The binder covers a surface of B9 domain-containing protein 2 that runs from a largely hydrophobic helical region, across adjoining loops, and onto strands bearing both aromatic and charged side chains. It is a minibinder of 68 residues, folded into two helices.

Target sequence: MAEVHIVGTLTGASDFPSSRLSCRWKIVAGTGWRLLEGDAAGVTQVDAPEDSRFTVWSHPIDIHYGTRAVTGWPKLQVQVFRRDWRGRDELYGYGFTHIPSTPGDHTLAIPTWRPVLSFWDELSSSIFGTAAVLKNTDVVHAPADRFRLTTRSMGTVHVEVGVVLRNFEGYGVAM

Starting binder: HLTPEERDDLRLRRENKTMMLAFDLQHALLELQEAAENGDKADEKAKYAKAVKTLDQLEAAFEDYKAN

Here is the predicted structure of the unmutated complex.
Amino acid sequence: MAEVHIVGTLTGASDFPSSRLSCRWKIVAGTGWRLLEGDAAGVTQVDAPEDSRFTVWSHPIDIHYGTRAVTGWPKLQVQVFRRDWRGRDELYGYGFTHIPSTPGDHTLAIPTWRPVLSFWDELSSSIFGTAAVLKNTDVVHAPADRFRLTTRSMGTVHVEVGVVLRNFEGYGVAM
Amino acid sequence: HLTPEERDDLRLRRENKTMMLAFDLQHALLELQEAAENGDKADEKAKYAKAVKTLDQLEAAFEDYKAN
């Protein structure tokens, strides 16, 4: 069984229009991957620096996977929330990236996106069109093109991660 | 029987849930497309099932959002 350690820090965020931010994160891996130790998900505290250019979370990531294949390589999903004065959380950015497959230290800068107002007006037709492709067509070409989200860029989530590989002899570097 | 504040909180939660499911579906469809291009039929079948499940969840969340 091959093993991957993912050890690092969800450092913070930059270039968001607001400074009252928290982040929910999740590592998603394929079905051949088994979590041996650690947590594959977490939530940071809210950070609200007065000079709001960079939010600091310093949230630890420490995950140990076992796998029998290089397919389904772990991916990091981040959801940035803004906390309003009443303590309610609004989704403020969504981002997604692959965990690097090369051993060593990496700095990740994850762009994020959020839906614009027209997203709500378009969602019914997007769902209908996607269902037509998935459920009524034997030949599925570019199914992701049928489900388009109207979004805008938000800020960047910063992660520092070390990747340690064990027992990957006979495999190529995945991803 | 809900206060205005409770109703606003629930609407925000429904908005968040619907938006997150929309992004999840986007990524499930990209993964399905990748699996189909790779020719791995077992992986493609699994990704198709996940995409359909995510689509159904999104539709249900959006209907709940519209109803409230």

All structures and outcomes here are computed rather than measured, with each edit's effect inferred from how the modelled interface is rated. Each variant is compared with the baseline, the best design so far, which at first is the starting binder.

## Variant 1: F62Y

F62Y, in the second helix, has a neutral predicted effect and is not kept. Either ring rests against the target's helical residues W120, L123, S124 and I127. The patch appears to accommodate the added hydroxyl without gaining anything from it.

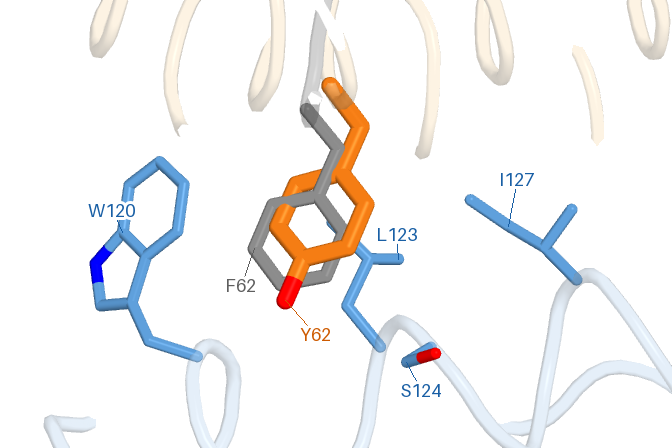
F62Y, with the old side chain in gray, the new one in orange, and target residues W120, L123, S124 and I127 in blue. These views use one predicted model apiece and draw its polar contacts as dashes; some don't hold up in repeat predictions, and the text doesn't count them.

## Variant 2: N16L

In the first helix, N16L is expected to reduce affinity sharply and is rejected. Asparagine hydrogen-bonds to the backbone of target strand residues D89 and L91. Leucine touches the target's Q79 and L91 but cannot form such bonds, and binder residues D9 and L12 lose contact with target R88. The amide probably anchors this end of the helix.

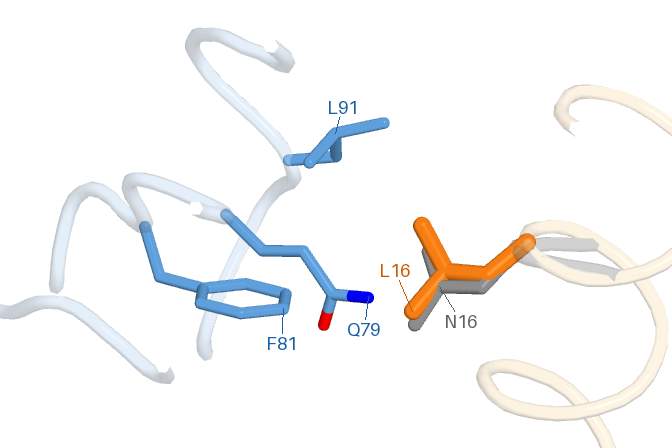
N16L near target Q79, F81 and L91, with the old binder superimposed on the new pose.

## Variant 3: Q33E

Predicted affinity is essentially unchanged by Q33E, late in the first helix, so the baseline stands. Glutamate keeps glutamine's contacts with target A142 and P143 and adds a hydrogen bond to the backbone of A144. The cost of partly desolvating a charge may offset that bond.

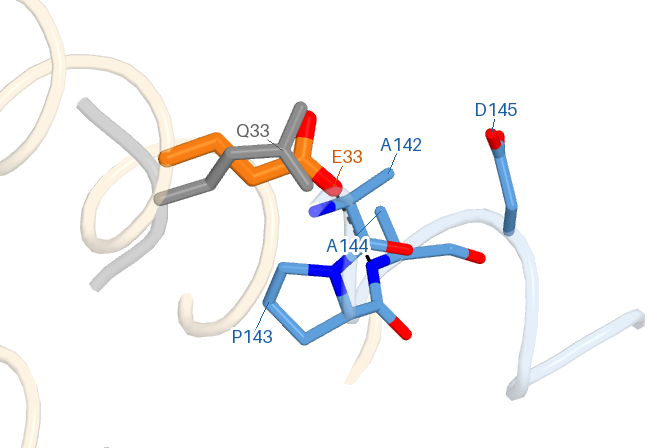
Q33E beside target A142, P143, A144 and D145.

## Variant 4: E15L

The predicted effect of E15L, in the first helix, is negative, and glutamate stays. Both side chains lie against target W120, but with leucine, binder M19 loses target F119 and binder A22 loses target L149. A more hydrophobic neighbour for the tryptophan seems to come at the price of poorer packing farther along the helix.

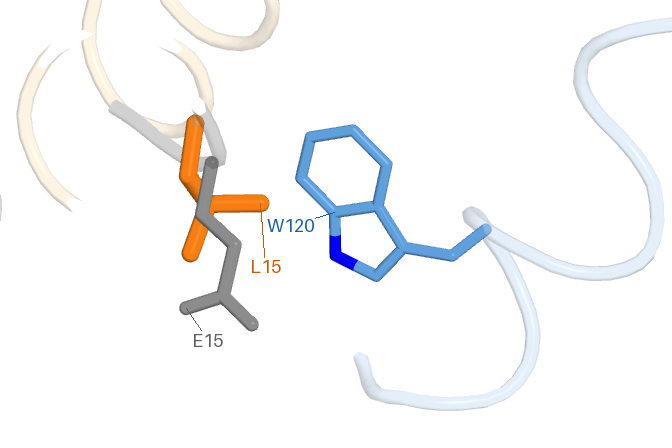
E15L next to target W120.

## Variant 5: A22Y

A22Y, midway along the first helix, has a strongly negative predicted effect and is discarded. Alanine's methyl group fits among target F119, F147 and L149. Tyrosine gains a hydrogen bond to the L149 backbone but gives up F147, as does binder L25, while binder F23 parts from target L149 and T151. The large ring probably wedges apart surfaces that alanine lets close.

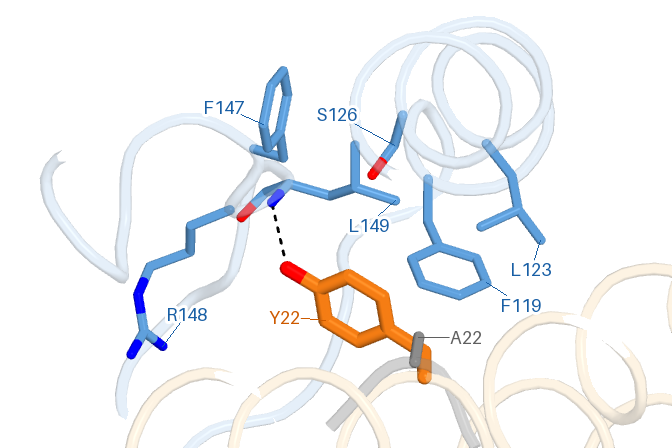
A22Y among target F119, L123, S126, F147, R148 and L149.

## Variant 6: K47W

K47W, in the second helix, is expected to enhance affinity and is carried into the new baseline. Lysine has no lasting target partner, whereas tryptophan reaches V28 on a target strand. Binder L30 also meets target F96, binder D43 meets target G30, and binder D40 hydrogen-bonds to target T71, although binder L12 and L29 lose target D89 and T130, respectively. By covering a nonpolar spot, the broad indole plausibly helps settle this end of the binder against the target.

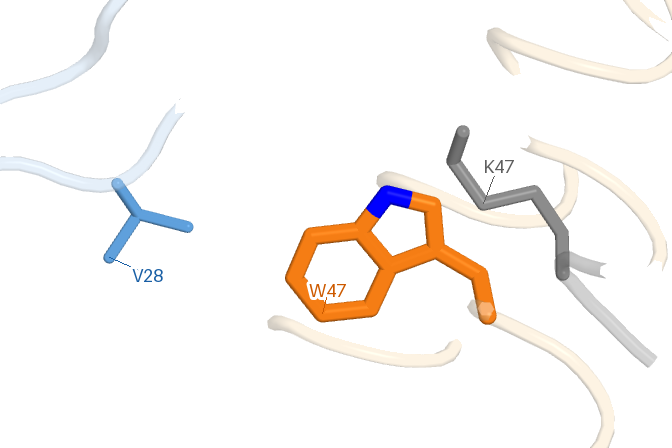
K47W with target V28.

## Variant 7: T18V

The first-helix edit T18V makes no appreciable predicted difference and is left out. Valine, similar in shape to threonine but nonpolar, retains target W120 and adds F119. Meanwhile binder F62 loses W120, and the salt bridge from binder D56 to target K135 disappears, so gains and losses may cancel.

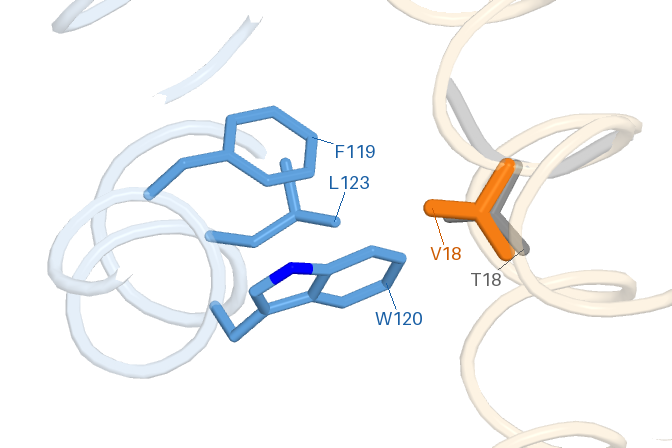
T18V beside target F119, W120 and L123.

## Variant 8: L30F

With L30F in the first helix, expected affinity stays level, and the baseline keeps leucine. Leucine touches target F96 and A144; phenylalanine keeps F96 and trades A144 for H98, which also forms a hydrogen bond with binder E34. This looks like an exchange of comparable contacts at a site with room for either side chain.

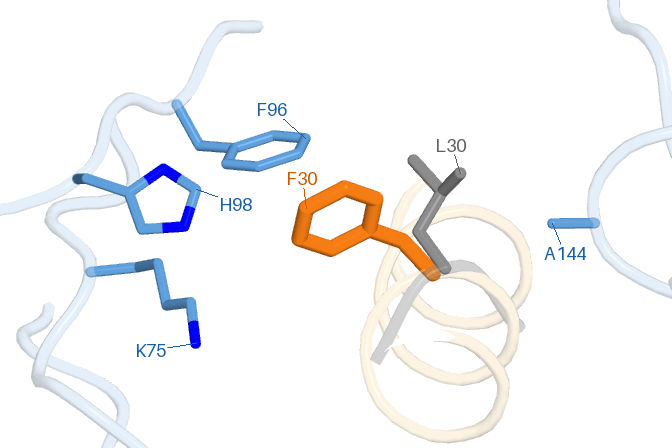
L30F amid target K75, F96, H98 and A144.

## Variant 9: L12Y

L12Y, early in the first helix, is expected to reduce affinity and is dropped. Leucine lies along target R88 and E90. Tyrosine adds D89, and binder D8 gains salt bridges to target R86 and R88, but binder A22 loses target F147. That central loss may outweigh the peripheral gains, though the contacts do not clearly explain the result.

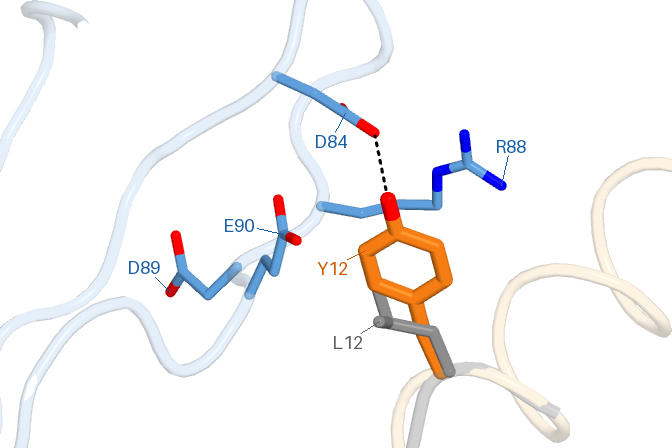
L12Y near target D84, R88, D89 and E90.

## Variant 10: H27F

For H27F, in the first helix, the predicted effect is positive, and the edit joins K47W in the baseline. Histidine touches and hydrogen-bonds to target Q77. Phenylalanine forgoes the bond but nestles among target strand residues V28, K75, Q77 and F96. Elsewhere, binder N38 gains target T71 and binder L32 loosens from target P143. A nonpolar ring likely suits the valine, the aromatic ring and the lysine's hydrocarbon stem, extending the patch that binder W47 covers.

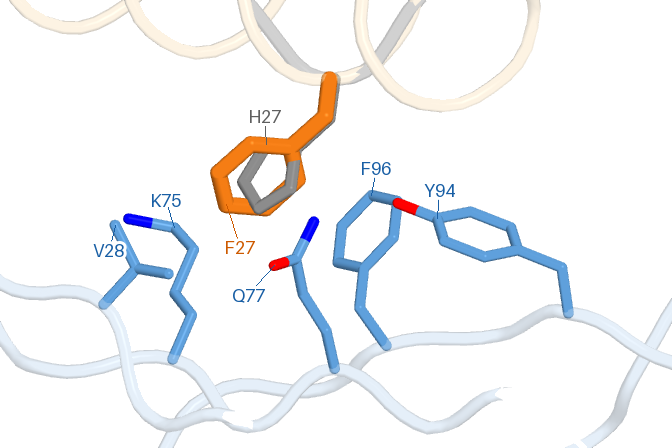
H27F among target V28, K75, Q77, Y94 and F96.

## Variant 11: E59K

Reversing a charge in the second helix with E59K is predicted to be neutral, and the baseline is unchanged. Both residues lean on target I127, presumably through their methylene groups, which would make the terminal charge unimportant. Renewed contact of binder L32 and Q33 with target P143 brings no evident benefit.

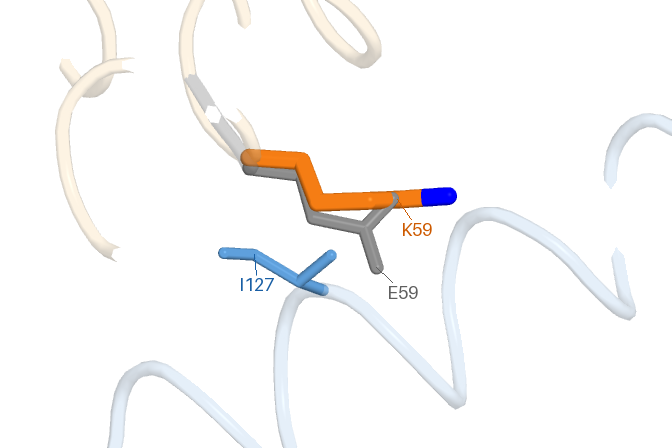
E59K against target I127.

## Variant 12: E31S

E31S, in the first helix, leaves expected affinity about where it was and is not adopted. Glutamate rests against target K75 and forms a salt bridge with it. Serine hydrogen-bonds to the same lysine, while binder E34 gains a hydrogen bond to target H98. These polar links appear to be an adequate replacement.

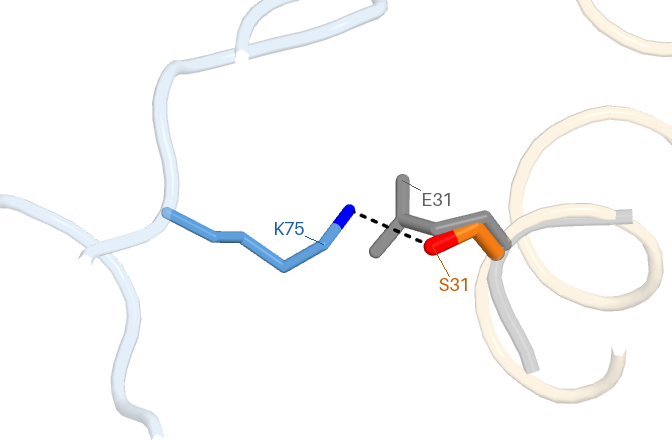
E31S beside target K75.

## Variant 13: M19E

Little change in affinity is predicted for M19E, in the first helix, so methionine remains. Glutamate loses target L91 but preserves contact with P115, F119 and W120, and binder M20 picks up target Q79. Such hydrophobic surroundings would usually disfavor a charge; perhaps the stem supplies the packing while the carboxylate stays within reach of water.

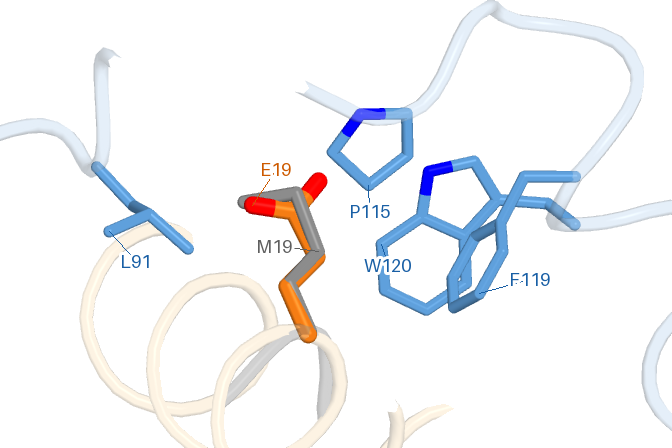
M19E among target L91, P115, F119 and W120.

## Variant 14: L32N

The predicted effect of L32N, late in the first helix, is negligible, and it is not retained. Leucine only grazes target L134 and P143, and asparagine is similarly marginal at V140 and P143. Binder M20 gains target Q79 as binder N38 loses target T71. The position seems too peripheral for its polarity to matter much.

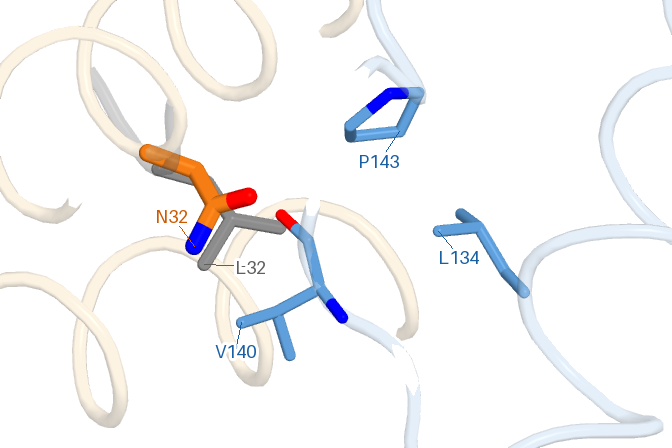
L32N near target L134, V140 and P143.

## Variant 15: E31D

Shortening a first-helix side chain with E31D is expected to reduce affinity, and the baseline holds. Aspartate keeps the salt bridge to target K75 but no longer lies against that residue. Binder F27 loses target V28 and K75, and binder F23 loses target T151, despite new polar links from binder D24 and Q26 to target K26 and Y94, respectively. Because serine is tolerated here, shortness alone is an unlikely cause. Holding the salt bridge with a shorter arm may instead disturb the aromatic packing nearby.

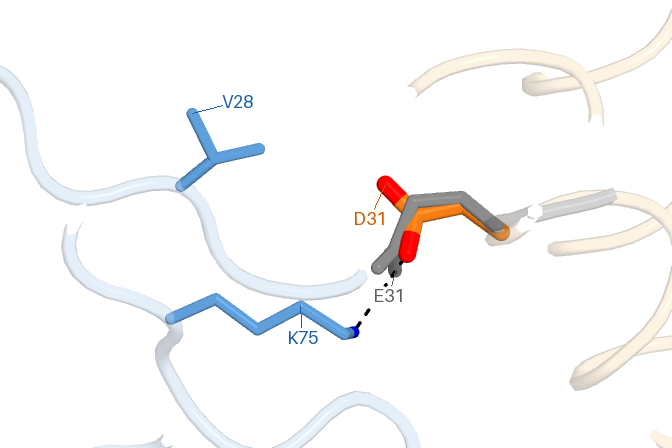
E31D with target V28 and K75.

## The resulting interface

The best design is the variant combining K47W+H27F, whose interface is confidently modelled and whose predicted effect relative to the start is strongly positive.

Final binder: HLTPEERDDLRLRRENKTMMLAFDLQFALLELQEAAENGDKADEKAWYAKAVKTLDQLEAAFEDYKAN

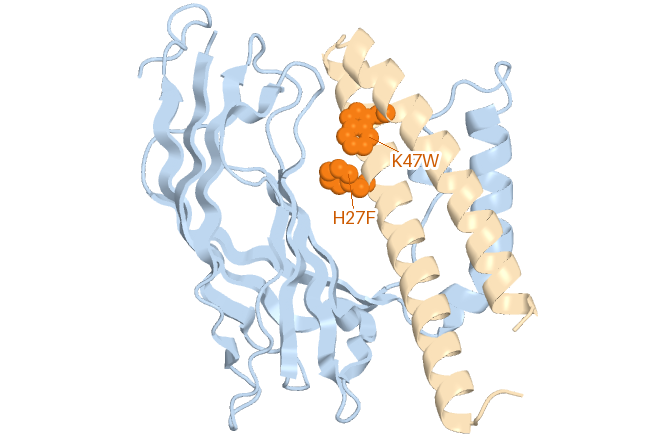
The final complex, with the target in pale blue, the binder in pale orange, and the side chains changed by K47W+H27F as orange spheres.

The predictions favor a binder that covers the target's strand patch around V28 with aromatic side chains, tryptophan at position 47 and phenylalanine at 27. They also favor asparagine at binder position 16, to bond with the backbone of target D89 and L91, and a small residue at 22, where the helix passes close to target F119 and L149. Binder F23, L29, L55 and L58 provide further hydrophobic contact, although no variant tests them, and either phenylalanine or tyrosine serves at 62.

Binder positions 18, 19, 30, 32, 33 and 59 tolerate the substitutions tried, and 31 accepts glutamate or serine opposite target K75. The predictions weigh against aspartate at 31, leucine at 15 and tyrosine at 12, and most heavily against a nonpolar replacement for the amide at 16 or a bulky ring at 22.